Q: How can a nanobody grip a site that mixes charged side chains with exposed prolines, leucines and aromatic rings? The target is the glycine betaine monooxygenase reductase subunit BmoB of Chromohalobacter israelensis.

Target: MTQNFFNPVTTQTWTNGRHNVRCVKVIQETWDVRTFCFMADQPVLFFFKPGQFVTLELEIDGEAVMRSYTISSSPSVPYSFSITVKRLPDGRVSNWLHENLQVGSELVVHGPVGDFNVIDYPADKVLMLSGGVGVTPLMSMTRWFFDTNANVDLQFVHSARTPRDIIFHRELEHIFSRIPDFRLHIVCERGDESGEPWAGFRGYLAQAMLELMVPDYLEREIFCCGPTPYMKAVKQVLKSNGFDMSHYHEESFGATPADVRADVEELAEQAEAEMEAVDTADMLQVEFSNSGKSIRIMPEETVHAAAAKLGLHIPKACGMGICGTCKVKKLAGEVTMEHNGGITEEDEADGYILSCCSTPKSHVAIEF

Starting nanobody: EVQLVESGGRLVRTGGSLRLSCAASGFTFDYYSMSWFRQAPGKEREVVADINWESGYTWHADFVKGRFTISRDNAKNTVYLQMNSLKPEDTAVYYCAREDSEHFGEYDHWGQGTQVTVSS

A model of the two together, with the target as the first chain:
Amino acid sequence: MTQNFFNPVTTQTWTNGRHNVRCVKVIQETWDVRTFCFMADQPVLFFFKPGQFVTLELEIDGEAVMRSYTISSSPSVPYSFSITVKRLPDGRVSNWLHENLQVGSELVVHGPVGDFNVIDYPADKVLMLSGGVGVTPLMSMTRWFFDTNANVDLQFVHSARTPRDIIFHRELEHIFSRIPDFRLHIVCERGDESGEPWAGFRGYLAQAMLELMVPDYLEREIFCCGPTPYMKAVKQVLKSNGFDMSHYHEESFGATPADVRADVEELAEQAEAEMEAVDTADMLQVEFSNSGKSIRIMPEETVHAAAAKLGLHIPKACGMGICGTCKVKKLAGEVTMEHNGGITEEDEADGYILSCCSTPKSHVAIEF
Amino acid sequence: EVQLVESGGRLVRTGGSLRLSCAASGFTFDYYSMSWFRQAPGKEREVVADINWESGYTWHADFVKGRFTISRDNAKNTVYLQMNSLKPEDTAVYYCAREDSEHFGEYDHWGQGTQVTVSS
């Protein structure tokens, strides 16, 4: 077998899209957390913004399943990327990954995507706040700052249930011991059941504890990821102390599965459209604001026909621009309207068009 | 099978009190944050309160602040909503929901809801 060597000058970087990857390493991080490392079969540089995520495309029990995970590795080592997965006792995907994903396993991932990242919000002083598995995007950011010798003053406060639940504990201690401007604080809600003493902070992150750990927290760019009650508690402390929330960033997975499903469907649709002589390149969007529906149509198609394709019923009688029955209000955009007296100059001045004889010249929005 | 079963919703007078319960089964309860949502007729579902798995982090929406208290009993696999000083505006179906532990802000299981009606 011929070895493939990375040529860092000529090796292509991945871009947002669908990728075939293979698991090359599995790391047991804690008793219930594993890290899975992936490479492509052909040389690829896995650059991304630290904090971004990928979405796994899986088949579990004959069903297609999509599940997003943050990239926990740093793009400073771009020859592979990693995700970190906590096994949930009743979790379908997390258990399947722990039980079935091994070295040599192949899968499809989508990405990288995500607006929660340190590249778009540069700052000299940073505070990272994580709860539980929410540490994963912040670990990517921390590794990036460490590996790139970033000139940043970094404070990291991590909340875990017990000491045995601290994900990446040894590596965090190593990183934060090596850089004078890096400080790590770990809060455990309880001690270990083994009876070993926990010498760090105990309880829940509260204003008094945060002030003790990071006295200048109100001067920092803040990145937060954890369970919703944790993140809301953090925001309450910040807001009640007059923090400028434009410097507060939190992980938002809320639209992630829908965004990824749209990306997957869009890519499949693009492949079909590319095989067709790209008739859609000339299409214009018609949005119907009251219904929340939109469609792309050719410039020769009428607004009335666009509505009909969406199942919207704009009244129409003559269809020739005489009777005015198809009159609708245009909120935005331009149309070519060829009417025969079915609309007054006052109506046109008020933004009305006859949908049956109006074709788009631009993207348009219709009040319907 | 994951199940969330709300109970305790009923008709009460303005100013009254009520405690909702959500019994959880089929999962390891203390691994998950839990929330109460409500949906009034003709309105969108809205979050009322959140609680972390160990009760140390709670949040209450401004419109119930000082009147409602979320709590949980991990030994009984139950989350509660204590509702005091009830107003007609609190009339809604109340839902218990489990937060996805890896996709924060998403809820992967919901109860069927319990009706609370507050009369003038």

A: It needs to pair charges while covering nonpolar surface. All structures and outcomes here are computed predictions, with no assay behind them. Numbering is sequential along each chain, not by an antibody scheme.

Q: What does D100W/S101G/Y107Q do in CDR3?

A: This variant is a far poorer predicted binder. It removes D100's salt bridge to target R67 and the S101 side chain lying against target L88; Y107 only grazed target T228. No reliable binding mode emerges, and no single substitution can be blamed.

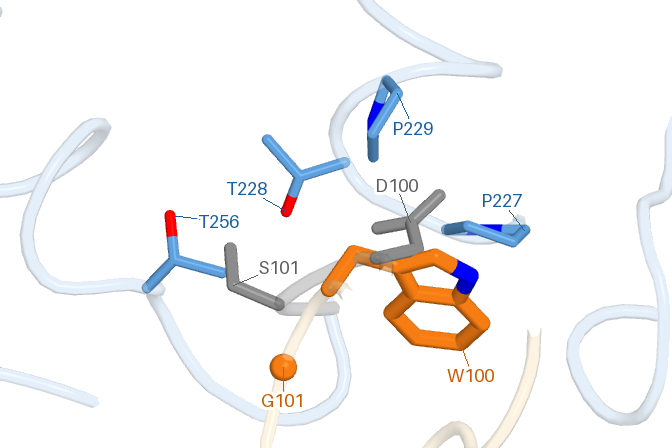
D100W/S101G is shown with target P227, T228, P229 and T256, with old side chains gray, new ones orange and target residues blue. Dashes in these pictures mark polar contacts in a single prediction; a bond that most other predictions lack is treated as absent in the text.

Q: And S35G/S55G/F63S?

A: It is superior by the score and becomes the running best. These CDR1, CDR2 and framework positions make no lasting target contact before or after, so contacts don't explain the gain.

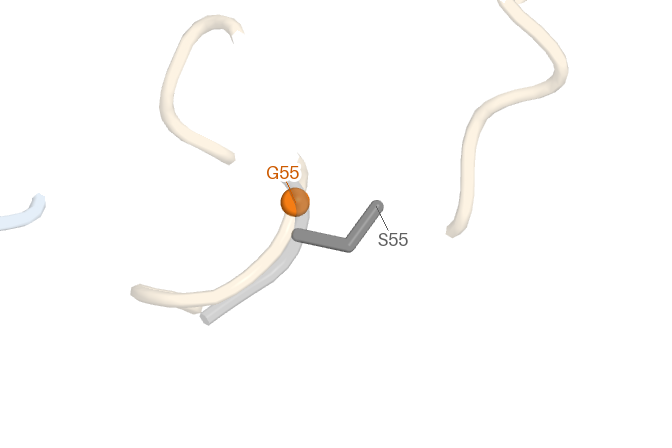
S55G is shown, with no target residue near enough to draw.

Q: What about G26H/W59L/E102I/H103I?

A: It is predicted to destabilize the complex greatly, leaving the binder's placement uncertain. E102 paired with target R67 and hydrogen-bonded to target Y69, while H103 bonded to target R67 and the S68 backbone. Isoleucine side chains cannot do this, a plausible cause, though W59's packing against target K232 is also at stake.

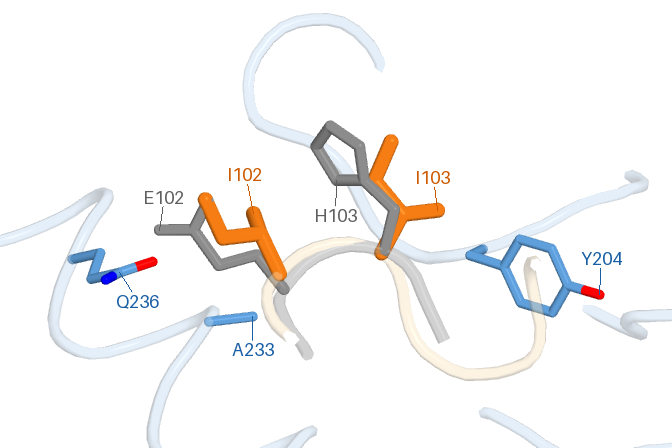
E102I/H103I is shown with target Y204, A233 and Q236.

Q: How does G56F/E99D/E102Y/F104V fare?

A: It is far inferior by the score, with no dependable pose. It shortens E99, which hydrogen-bonded to target T228, removes E102's charge, and shrinks F104, which lay against target V133 and C225 through P227. Any of these could matter, as could bulk at 56.

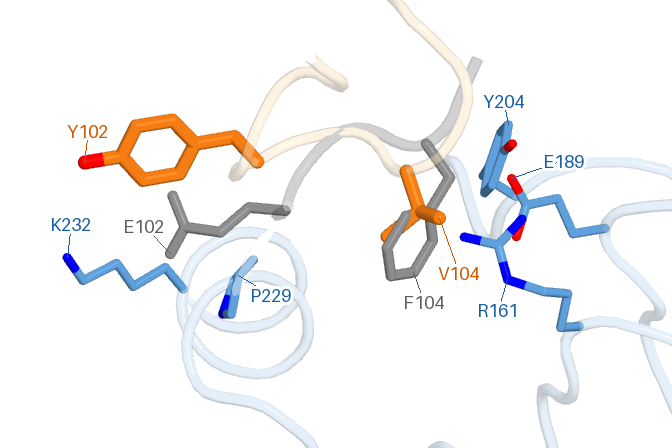
F104V/E102Y is shown with target R161, E189, Y204, P229 and K232.

Q: What comes of G35S/N52S/E54D/G55T/S63F?

A: This is a better predicted binder and is carried forward. In CDR2, E54 formed salt bridges with target R161 and R190; the shorter D54 keeps the latter and hydrogen-bonds to target Y204. S52 touches target P229 as asparagine did, while 35 and 63 revert. The new bond may help, but it is not isolated.

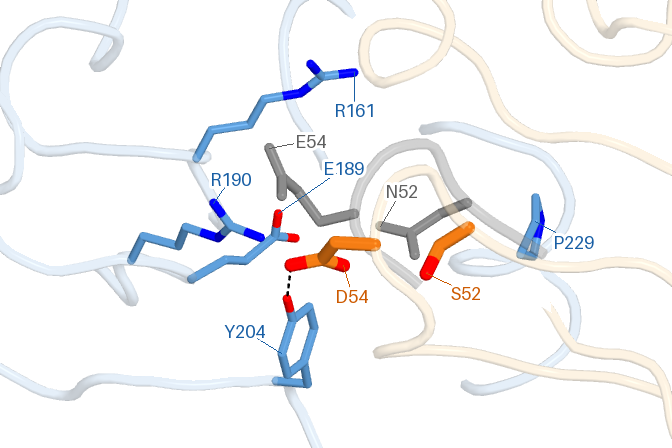
E54D/N52S is shown with target R161, E189, R190, Y204 and P229.

Q: And F27K/G56W?

A: The pair is computed to be unfavorable. W56 reaches target G203 and Y204, but K27 gives up phenylalanine's contact with target D90, and binder Y32 loses its hydrogen bond there. A lysine placed near an acid need not pair with it.

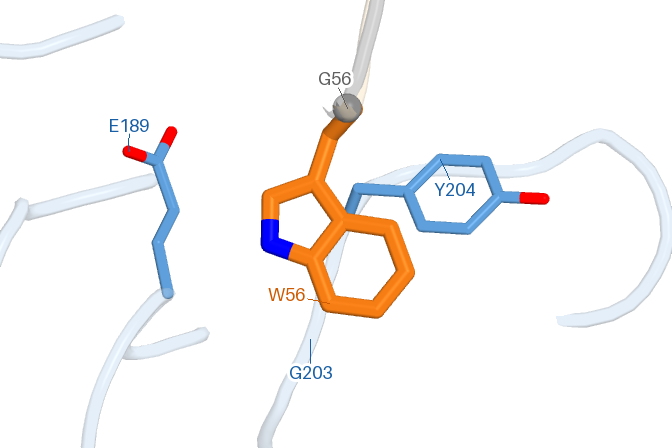
G56W is shown with target E189, G203 and Y204.

Q: What about S33T/T55S?

A: It is predicted to stabilize the complex and becomes the running best. T33 meets target P229 as serine did, and 55 still makes no steady contact, so the cause is unclear.

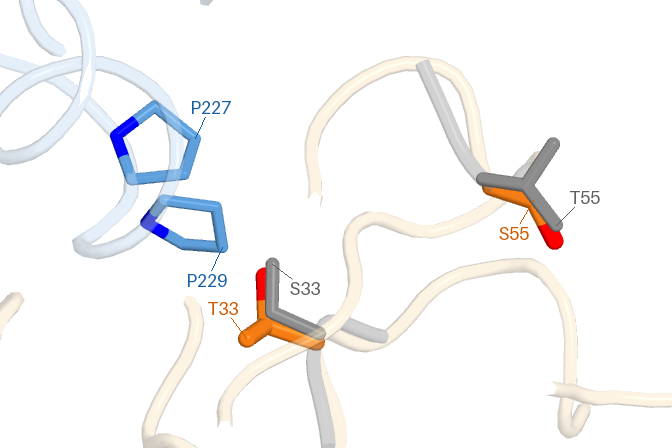
S33T/T55S is shown with target P227 and P229.

Q: How does D54S/W59E/F104L compare?

A: It is a much poorer predicted binder, without a trustworthy pose. It removes the acid paired with target R190, the indole against target K232 and the ring beside target P227. Lost aromatic packing may contribute, and offering that lysine an acid does not rescue the combination.

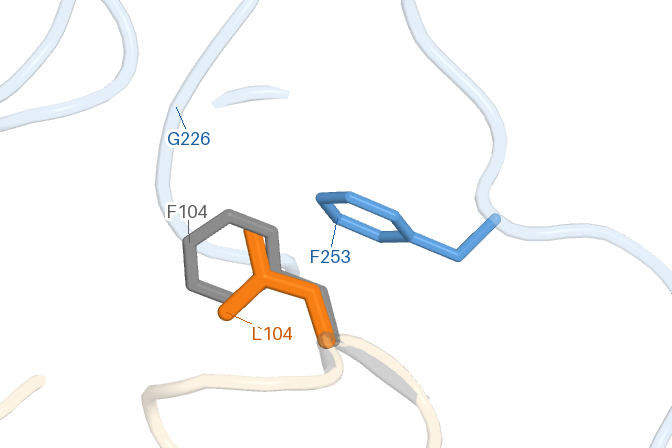
F104L is shown with target G226 and F253.

Q: And F27L/T33S/T58V?

A: Slightly superior by the score, it is kept. L27 only brushes target D90, S33 still meets target P229, and 58 stays off the interface. Binder Y31 and Y57 gain packing against target K86 and L205 respectively, so the benefit may be indirect.

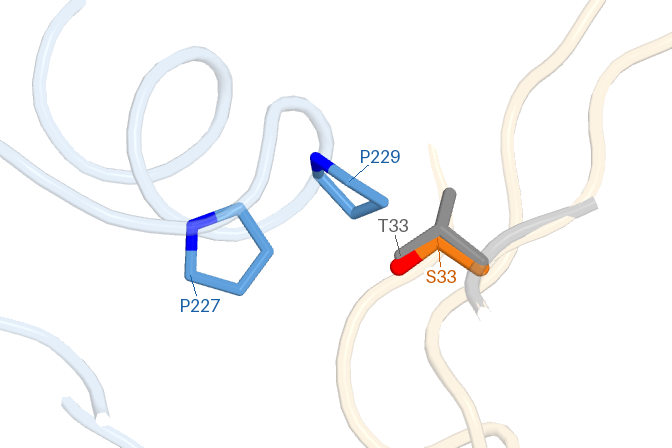
T33S is shown with target P227 and P229.

Q: What does W53Y do alone?

A: Predicted binding is essentially unchanged, so the running best stands. Either CDR2 ring rests against target R161 and R190 and hydrogen-bonds to target E189, suggesting that both supply a flat face and a donor.

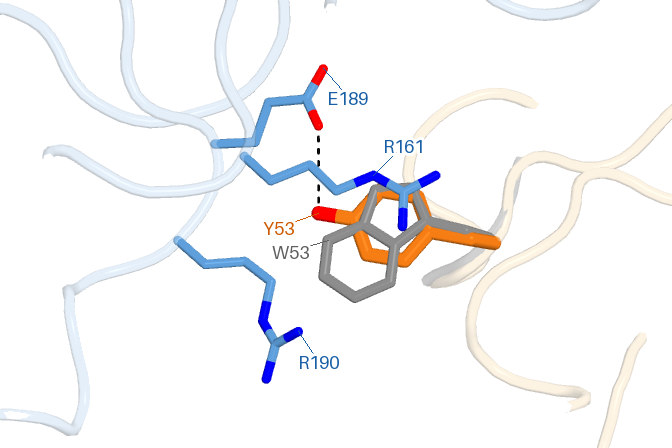
W53Y is shown with target R161, E189 and R190.

Q: What about L27F/Y31F/G105S?

A: It is computed to be neutral and is not adopted. Without the hydroxyl, F31 loses a hydrogen bond to target K86, along with some packing. S105 adds a bond to target T228 and F27 regains contact with target D90, perhaps compensating.

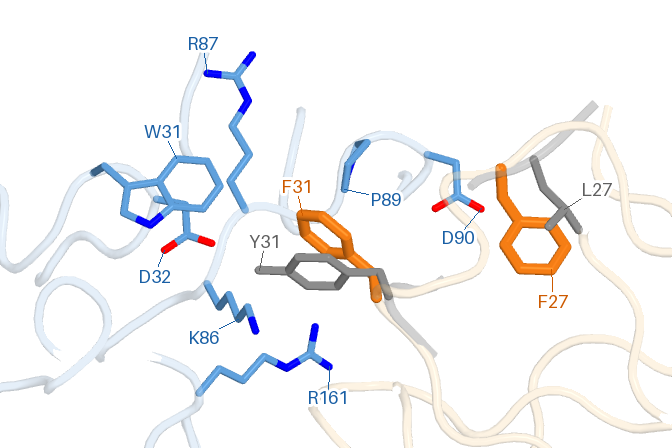
Y31F/L27F is shown with target residues including K86, P89, D90 and R161.

Q: And S101A alone?

A: It ties with the running best, which stays. Alanine sits against target L88 just as serine does, so the hydroxyl appears dispensable.

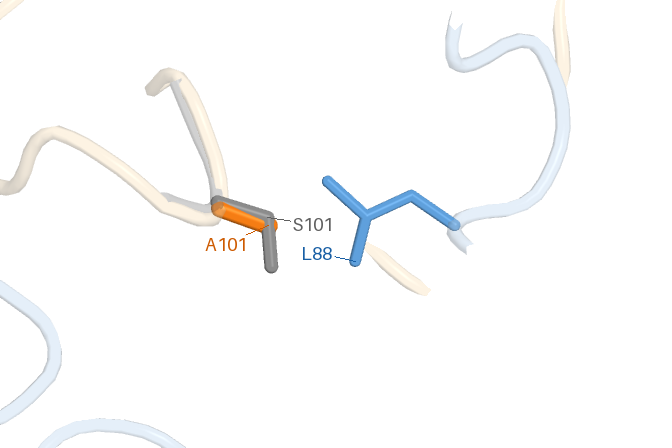
S101A is shown with target L88.

Q: How does L27F/Y31F/G105N fare?

A: It is probably a poorer predicted binder. N105 adds hydrogen bonds to target T228 and E250, but F31 cannot bond to target K86, and CDR3 loses packing against target L88 and V133. The larger residue at 105 may unsettle the loop.

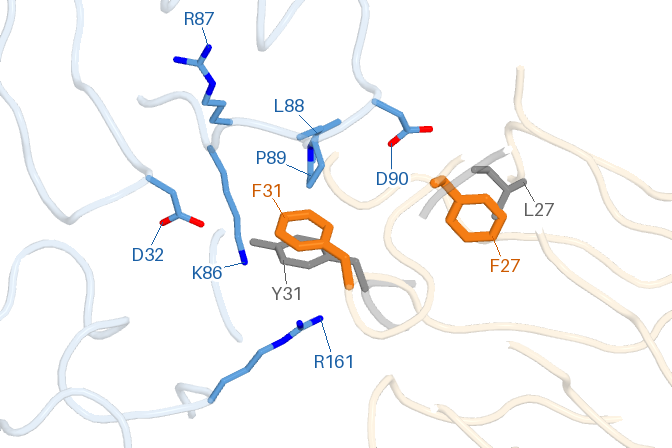
Y31F/L27F is shown with target residues including K86, L88, P89 and D90.

Q: What comes of L27R/W53Y?

A: The score hardly moves, and neither is kept. Y53 preserves tryptophan's contacts, while R27 finds no steady partner, even with target D90 nearby.

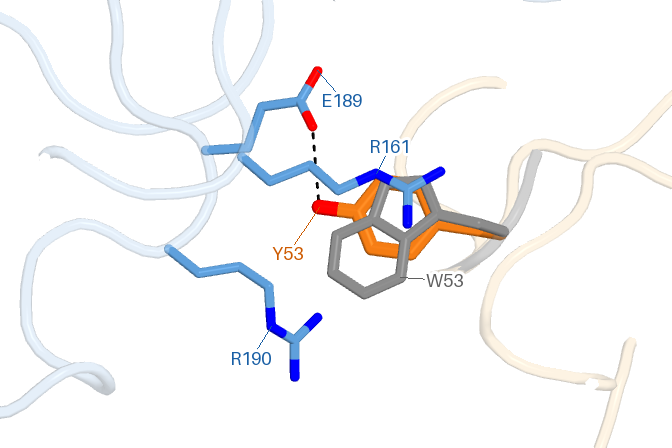
W53Y is shown with target R161, E189 and R190.

Q: And W53Y/S101A together?

A: The pair is computed to be slightly favorable and becomes the running best. Y53 retains target R161, E189 and R190, and A101 retains target L88. Each was neutral alone, and the contacts don't account for their small joint gain.

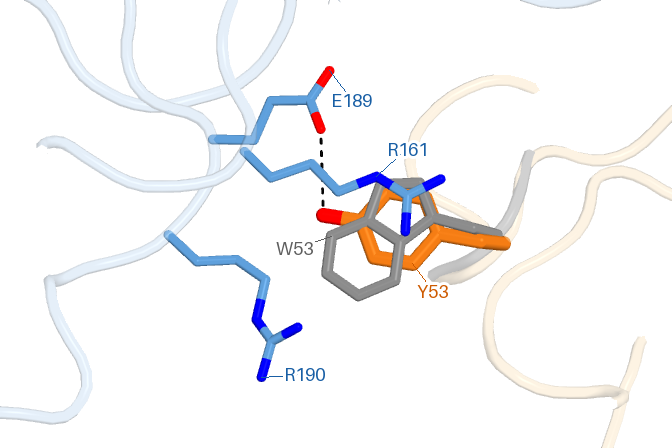
W53Y is shown beside target R161, E189 and R190.

Q: What does Y53Q/D100Y/H103Y do?

A: It is predicted to destabilize the complex severely. Q53 loses target E189 and R190, Y100 trades the salt bridge with target R67 for a hydrogen bond and packing, and Y103 reaches target A317 and C318 as the binder shifts. The new contacts apparently cannot replace the old.

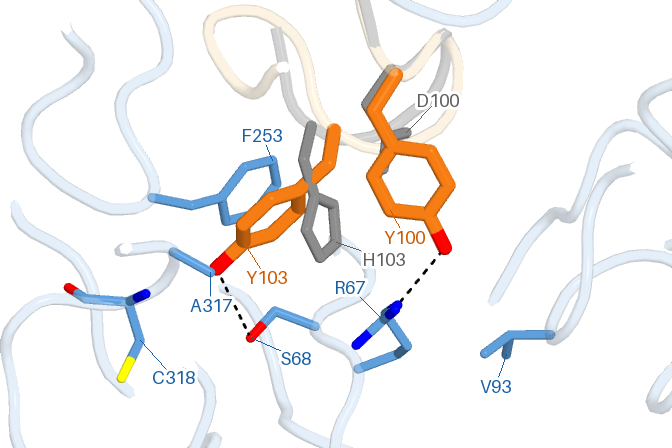
H103Y/D100Y is shown with target R67, S68, V93, F253, A317 and C318.

Q: And L27R/A101S/E106D?

A: It is a comparable predicted binder and is not carried forward. R27 again lacks a partner, S101 meets target L88, and either acid at 106 only skims target F253 and G254.

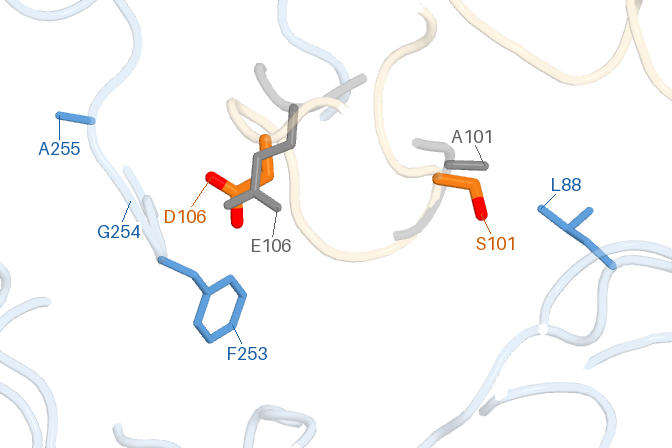
E106D/A101S is shown with target L88, F253, G254 and A255.

Q: Which design is best overall?

A: The one carrying F27L/N52S/W53Y/E54D/T58V/S101A, a far better predicted binder than the start, with a confidently modelled interface.

Its sequence: EVQLVESGGRLVRTGGSLRLSCAASGLTFDYYSMSWFRQAPGKEREVVADISYDSGYVWHADFVKGRFTISRDNAKNTVYLQMNSLKPEDTAVYYCAREDAEHFGEYDHWGQGTQVTVSS

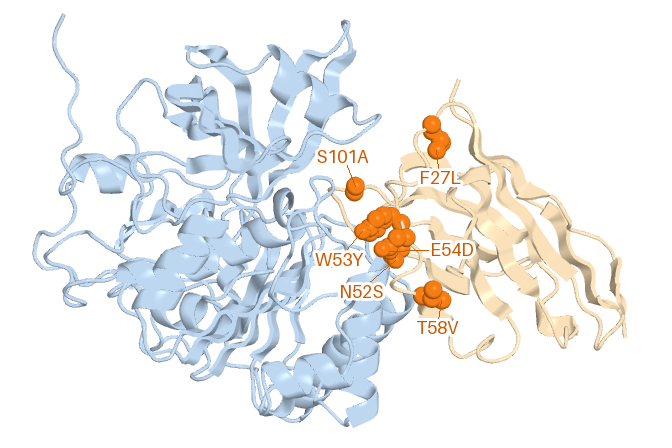
The final complex is shown with the target pale blue, the binder pale orange and side chains differing from the start as orange spheres.

Q: What does this target want from a binder?

A: In CDR3, the predictions favor acids at 100 and 102 for target R67, histidine at 103 for the target S68 backbone, glutamate at 99 for target T228, and phenylalanine at 104 against target V133 and P227. Alanine or serine fits at 101.

In CDR2, they favor an aromatic hydrogen-bond donor at 53 and aspartate at 54 beside target Y204. Binder Y57 covers target Y204 and P229, while binder D50 and W59 engage target K232. Binder T28, Y31, Y32 and R98 hold the target's K86 to D90 stretch, though among those only Y31 is varied.

The predictions argue against stripping several of these charges or rings at once, although combined substitutions leave each one's importance uncertain. Added bulk at 56 appears only in inferior variants, and extra hydrogen bonds at 105 bring no evident gain. They favor modest substitutions around an intact set of CDR3 contacts.